The target was the ferrous iron transporter FeoA-like domain-containing protein from Propionibacteriaceae, possibly a single domain of a longer chain. The binder was a 90-residue minibinder. All structures and outcomes below were computed; nothing was tested in the lab.

Target sequence: MDTPAQPTKVVPLSSLRPGEHGTICAMDGSCDPAICHRLQLLGFGTGRTISKTRQAPMGGPMVFQVCHVNMCLRRAQADMIMVEVDSDQTCDLT

Starting binder sequence: SPKYYRYRANILLDENGKKELDTVEFVAPADPKSPETVDVKFSNGKTYRFNISDILFEDGIPSLITGTLVENGKEVTNVIAAVDGVELVN

The two are predicted to dock like this:
Amino acid sequence: MDTPAQPTKVVPLSSLRPGEHGTICAMDGSCDPAICHRLQLLGFGTGRTISKTRQAPMGGPMVFQVCHVNMCLRRAQADMIMVEVDSDQTCDLT
Amino acid sequence: SPKYYRYRANILLDENGKKELDTVEFVAPADPKSPETVDVKFSNGKTYRFNISDILFEDGIPSLITGTLVENGKEVTNVIAAVDGVELVN
């Protein structure tokens, strides 16, 4: 009843297309806590807006940005970061 | 424990807004207990000084590298980059 089910959708960071953004809301629980804390100190923590800026072809690495800081991840690493996407981007869920 | 790896990493080179995603290789300790500095040649033919701040491990395998790239004593960009793979070097 108190659940605002319609306003946002939580997806893996890896599912974003270049030009899309979301708000970091969780890290995968299997991620090493030290790695998670290090990413937070680098500016990639819960509550931050993260944008995907580039996708290399053939499932290659992905580039993301938080506050002008770039991060290049592989798909498996991006899968460990969950983002909330706002309603105007929900058309890209498929 | 191995002393050195050849790291393969995916680095976004950002020089004054000109961004090129590159895969580079460099040799650094397999068990880095302190920051390292190595020279890394990029596909543009230039060599940058990579000041490695940390190498993050997942299940004992290098996963992410952080640091800065420097050219001629001037910082070019910050690096937060995936490790694509490693190869043992003696």

The starting binder met the target through its six strands. On strand 1, Asn10 packed against target Pro61, Leu12 packed against Asn70, and Asp14 hydrogen-bonded to Asn70. On strand 2, Leu21 packed against Val63. Strand 4 faced a target helix: Asp54 formed a salt bridge with Arg38, Leu56 packed on Ile35 and Arg38, and Glu58 packed on Ile35. Ser63 on strand 5 hydrogen-bonded to Gln77 through both its backbone and its side chain. On strand 6, Ile80 sat against Leu42, Phe44 and Met71, while Ala82 packed on Leu73 and Arg74; both also paired backbone to backbone with Cys72. Each design below was compared with the parent sequence, meaning the best design up to that point.

The first design carried N10V+I80M, and it was predicted to bind much worse, so the parent sequence was unchanged. In the parent, binder Asn10 lay against Pro61 and Ile80 filled a greasy patch made by Leu42, Phe44 and Met71. The model could not place the edited binder with confidence, so there were no new contacts to read. Methionine is longer and more flexible than isoleucine and may have fitted that patch poorly, but the pair was not separated.

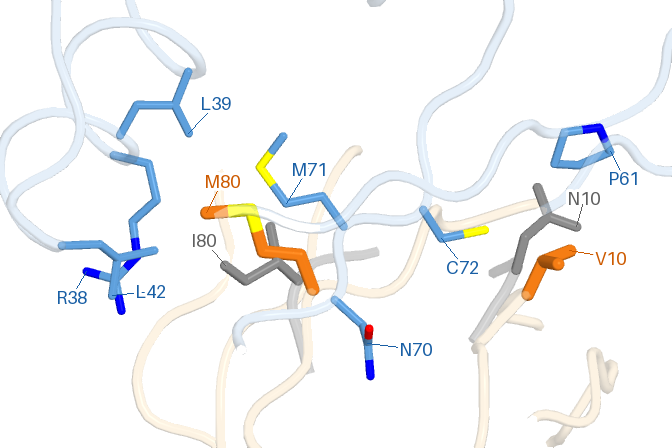
Close-up of N10V+I80M with target residues including Pro61, Leu42, Met71 and Cys72; the old side chains are gray, the new ones orange and the target blue. Here and below, any dashes link polar atoms that lie close in one sampled model; the text goes by what most predictions agree on, which may be fewer bonds.

L64A+A82D came next. The predicted effect was strongly negative, and the parent sequence stayed in place. Binder Leu64, on strand 5, had only grazed Leu39, Leu73 and Gln77, while Ala82 packed on Leu73 and Arg74 beside its backbone pairing with Cys72. No reliable pose emerged. One edit trimmed a greasy side chain and the other put a charge on a tightly packed strand; the second seems the likelier burden, though this is only an inference.

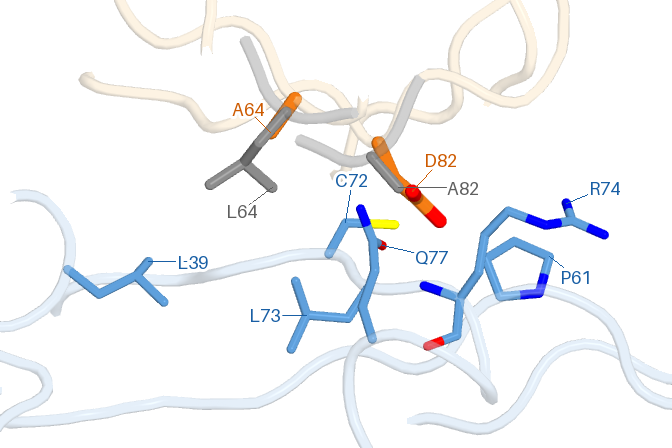
Close-up of L64A+A82D, laid onto the earlier design's pose, with target residues Leu73, Arg74, Cys72 and Gln77 among those drawn.

The edits E58T+N78R gave a design that was predicted to bind better, and it became the parent sequence. Glu58 had packed on target Ile35; Thr58 instead hydrogen-bonded to Asp32 and packed against it. Asn78 on strand 6 had made no steady contact, whereas Arg78 lay along Val69. One hydrogen bond from Ser63 to Gln77 was lost. Removing a negative charge close to the acidic Asp32 probably helped, but the gain belongs to the pair.

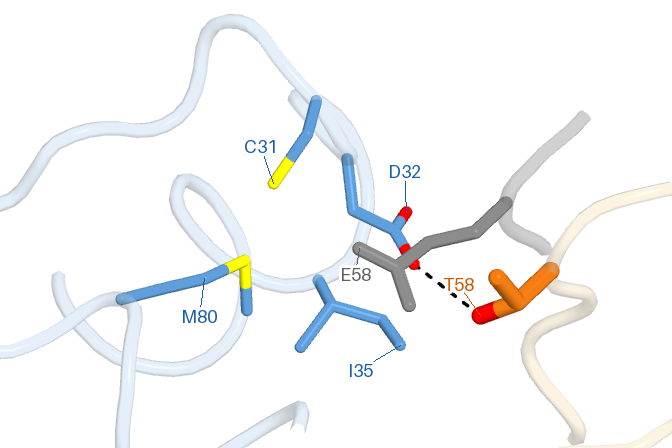
Close-up of E58T with target residues Cys31, Asp32, Ile35 and Met80.

With L56I+T58Y, the design was much less likely to bind, by the model, and was not carried forward. Both positions lie on strand 4. Leu56 had packed on Ile35 and Arg38, and the newly introduced Thr58 had bonded to Asp32. The edited binder had no trustworthy placement. Tyrosine is far bulkier than threonine and may have crowded the Asp32 corner, although the change at Leu56 could have contributed as much.

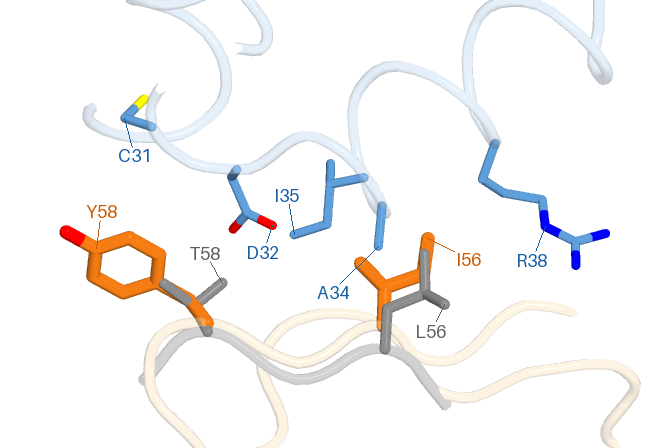
Close-up of L56I+T58Y, laid onto the earlier design's pose, with target residues Asp32, Ala34, Ile35 and Arg38 among those drawn.

I80L was a single edit, and it was predicted to be very harmful; the parent sequence stood. Ile80 had packed on target Leu42, Phe44 and Met71 and paired through its backbone with Cys72. Leucine is just as greasy and has the same number of atoms, yet the model lost its confident pose. The difference lies in where the side chain branches, which suggests that this site is sensitive to shape as well as to greasiness.

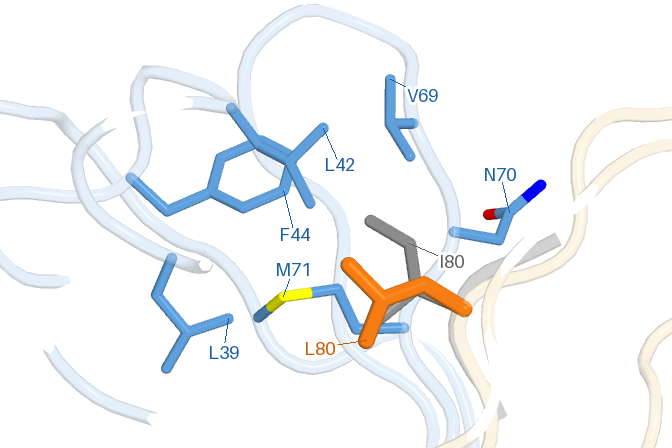
Close-up of I80L with target residues Leu39, Leu42, Phe44, Val69, Asn70 and Met71.

The design with L21Y+L56Q was predicted to bind much worse and was set aside. Leu21 had rested on target Val63, and Leu56 on Ile35 and Arg38. No dependable pose came back. Both edits replaced a purely greasy side chain with one carrying a polar group, which may have suited these packed spots badly; which edit cost more cannot be told.

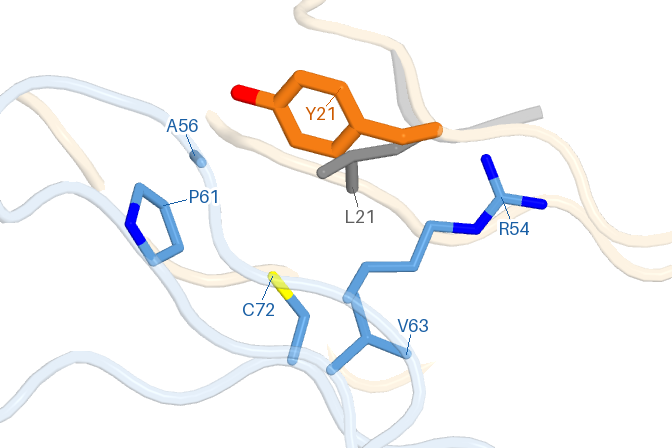
Close-up of L21Y, laid onto the earlier design's pose, with target residues Arg54, Ala56, Pro61, Val63 and Cys72.

T66L, a single edit on strand 5, was predicted to be helpful and entered the parent sequence. Thr66 had merely brushed target Leu42, while Leu66 packed on it. Elsewhere the contacts shifted both ways: Asp14 bonded to Asn70, Ser63 exchanged its backbone hydrogen bond to Gln77 for a side-chain one, and Leu64 packed on Leu73, but Ile80 let go of Leu42 and Ala82 lost its backbone pairing with Cys72. A larger greasy side chain facing a leucine is the simplest explanation.

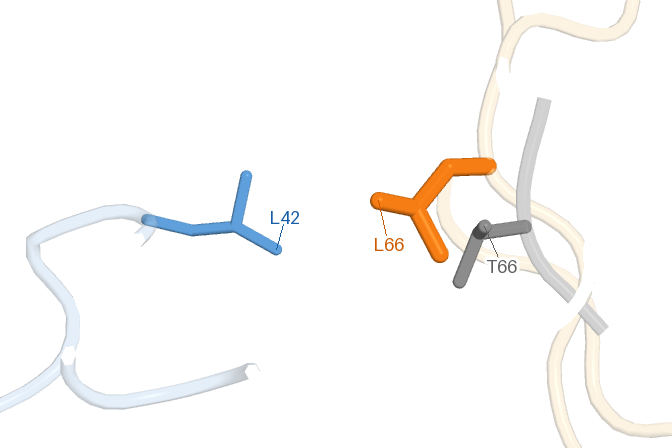
Close-up of T66L with target residue Leu42.

For K19W+D84S, the modelled interaction got much weaker, and the parent sequence was kept. Lys19 had held Arg54 through a backbone hydrogen bond, and Asp84 had formed a salt bridge with Arg74. The variant gave no confident pose. Serine carries no charge and could not have kept that salt bridge, which may be part of the cost; the share due to Trp19 is unknown.

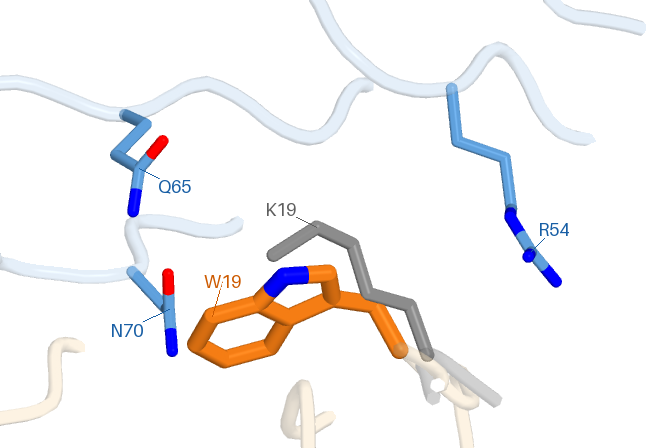
Close-up of K19W with target residues Arg54, Gln65 and Asn70.

L21I+L56A was also predicted to be very harmful, leaving the parent sequence as it was. Leu21 had packed on Val63 and Leu56 on Ile35 and Arg38, and the model could not settle the altered binder. Alanine is much smaller than leucine and would have left Ile35 and Arg38 less covered. That is a plausible reason, but the edit at Leu21 was made alongside it.

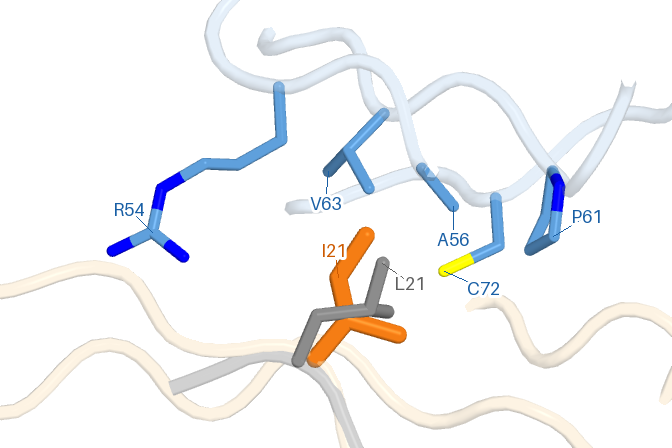
Close-up of L21I, laid onto the earlier design's pose, with target residues Arg54, Ala56, Pro61, Val63 and Cys72.

The design carrying L12W+E20W was much less likely to bind, by the model, and was dropped. This time there was a pose to examine. Trp12 kept Leu12's packing on Val63 and Asn70 and added Thr53 and Arg54, while Trp20 lost even the light touch Glu20 had made on Arg54. Asp14 lost its hydrogen bond to Asn70, and Ala82 its packing on Cys72. The bulk of two tryptophans may have disturbed these neighbors, outweighing the added surface.

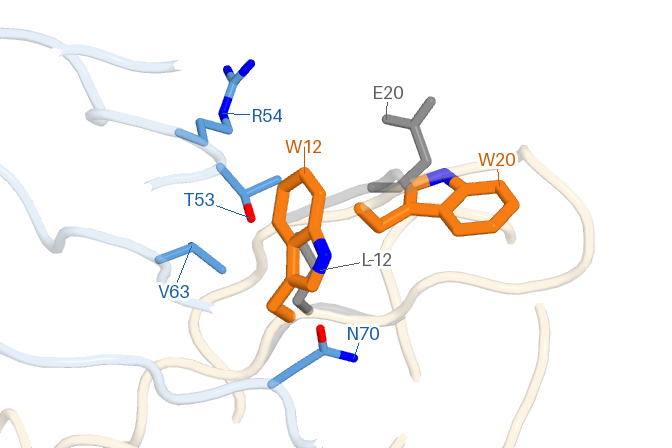
Close-up of L12W+E20W with target residues Thr53, Arg54, Val63 and Asn70.

F57L+L64N was predicted to bind better, and both edits joined the parent sequence. Phe57 had only skimmed Asp32, Ala34 and Ile35, and Leu57 did little more than touch Ala34. The clearer change was on strand 5: Leu64 had packed on Ile35, Leu73 and Gln77, while the Asn64 side chain hydrogen-bonded to Gln77 and to the backbone of Cys72. Leu66 moved from Leu42 to Arg38, Ile80 lost Phe44, and Ser63 lost its bond to Gln77. Asparagine's polar side chain probably suited the polar groups there, but the two edits were never tested apart.

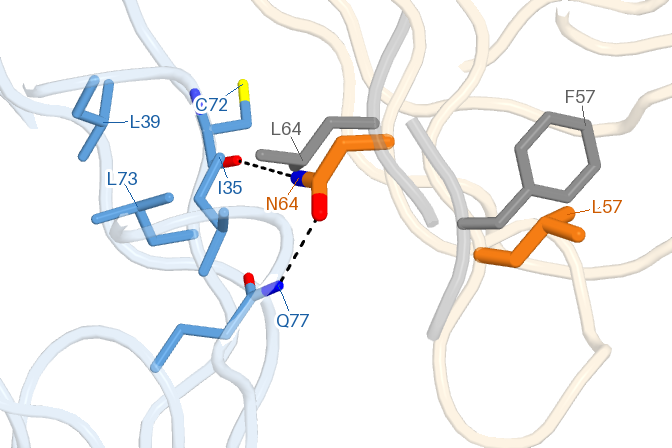
Close-up of F57L+L64N with target residues Ile35, Leu39, Cys72, Leu73 and Gln77.

L21F+S53K had a strongly negative predicted effect and was not kept. Phe21 packed on Arg54 and Pro61 as well as on Ala56 and Val63, the two residues Leu21 had covered. Position 53 touched nothing steadily before or after. However, Lys19 lost its backbone hydrogen bond to Arg54, and Leu66 its packing on Arg38. The larger aromatic ring may have pushed strand 2 out of register with its surroundings, though the contacts do not prove it.

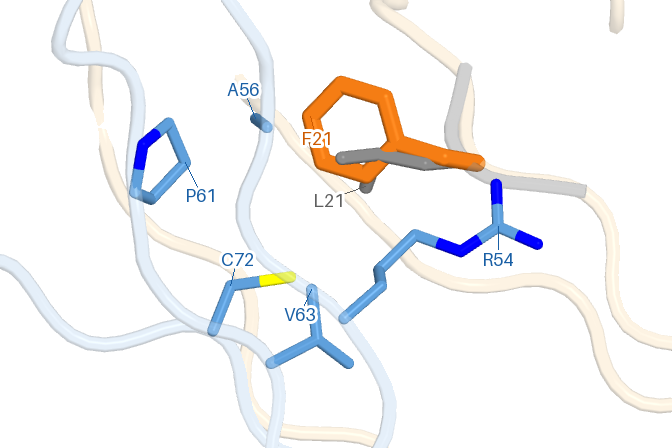
Close-up of L21F with target residues Arg54, Ala56, Pro61, Val63 and Cys72.

V79R, made alone, was predicted to bind much worse, and the parent sequence held. Val79 on strand 6 had only lightly touched target Val69 and Asn70, yet no confident pose survived its replacement. A long, charged side chain between Arg78 and Ile80 was probably hard to accommodate, even though the contacts of Val79 itself were slight.

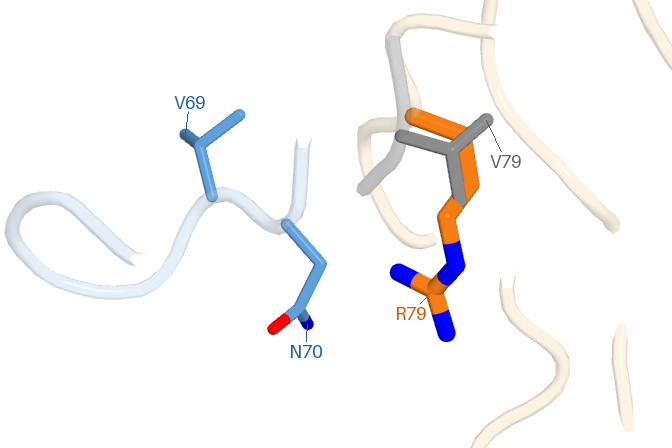
Close-up of V79R with target residues Val69 and Asn70.

L66D, another single edit, was predicted to be very harmful and went no further. Leu66 had packed on Arg38; Asp66 formed a salt bridge with that same arginine. On contacts alone this looks like a fair exchange, so they do not explain the size of the drop. The likeliest reading is that a greasy side chain was worth more here than a charged one.

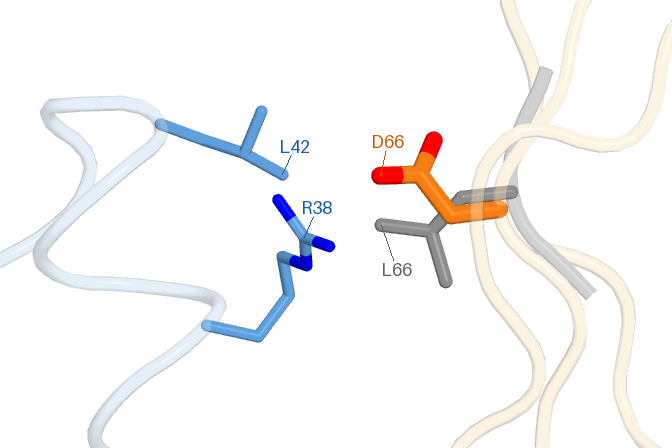
Close-up of L66D with target residues Arg38 and Leu42.

With E20P, the modelled interaction became much weaker, and the parent sequence remained. Neither Glu20 nor Pro20 made steady contact with the target, but Asp14 on the neighboring strand lost its hydrogen bond to Asn70. Proline lacks a backbone N-H and tends to disrupt strands, so the harm probably came through the binder's own fold.

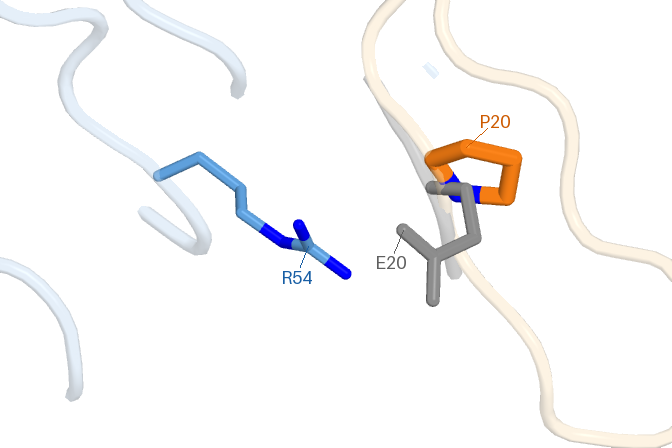
Close-up of E20P with target residue Arg54.

R78Y+I80V was predicted to bind much worse and was not adopted. Tyr78 packed on Leu42 and Val69, but the backbone pairing of position 78 with Asn70 was lost. Val80 kept its backbone pairing with Asn70 and Cys72 and its packing on Met71, but no longer reached Val69. Farther off, Asp14 lost its bond to Asn70, and Thr58 all contact with Asp32. Valine is smaller than isoleucine, which may explain the lost packing; the wider losses cannot be pinned on either edit.

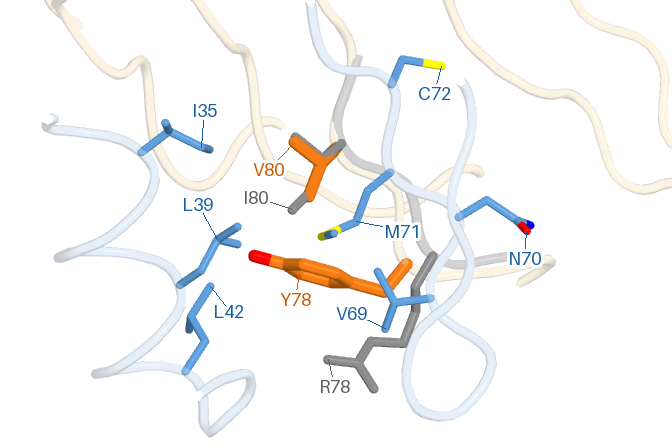
Close-up of R78Y+I80V with target residues including Leu42, Val69, Asn70, Met71 and Cys72.

The best design was therefore the one carrying E58T+N78R, T66L and F57L+L64N, and it was predicted to bind far better than the starting binder, with a confident modelled interface.

Final binder sequence: SPKYYRYRANILLDENGKKELDTVEFVAPADPKSPETVDVKFSNGKTYRFNISDILLTDGIPSNILGTLVENGKEVTRVIAAVDGVELVN

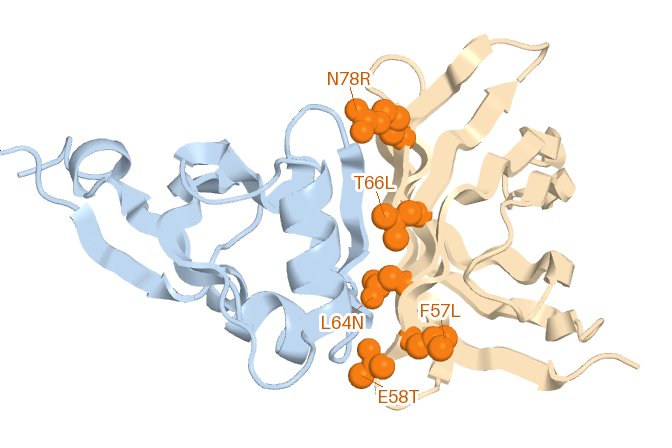
The whole final complex, with the target in pale blue, the binder in pale orange and the side chains that differ from the start shown as orange spheres.

Taken together, the predictions favored a binder that laid greasy side chains on the target's helix and strands and placed a few polar groups precisely. Position 80 was the most exacting: isoleucine outranked leucine on its own, and methionine and valine in pairs, against a surface that included Met71. Position 66 called for a greasy side chain near Leu42 and Arg38, since leucine outranked both threonine and aspartate in single edits. Leucine was also favored at positions 21 and 56, facing Val63 and the Ile35-Arg38 stretch, though every alternative there was tried alongside a second edit.

Polar groups were favored where they had a partner: Thr58 with Asp32, Asn64 with Gln77 and the Cys72 backbone, and probably Asp14 with Asn70, a bond missing from several weaker designs. Asp54, never edited, kept its salt bridge with Arg38 in the final model. Arg78 along Val69 was part of a favorable pair. The predictions advised against proline at position 20 and arginine at position 79. They also gave reason for caution, less firmly because edits were combined, about large aromatics on strands 1 and 2 and a charge at position 82. Extra contact was no guarantee of a better prediction if it disturbed contacts already in place.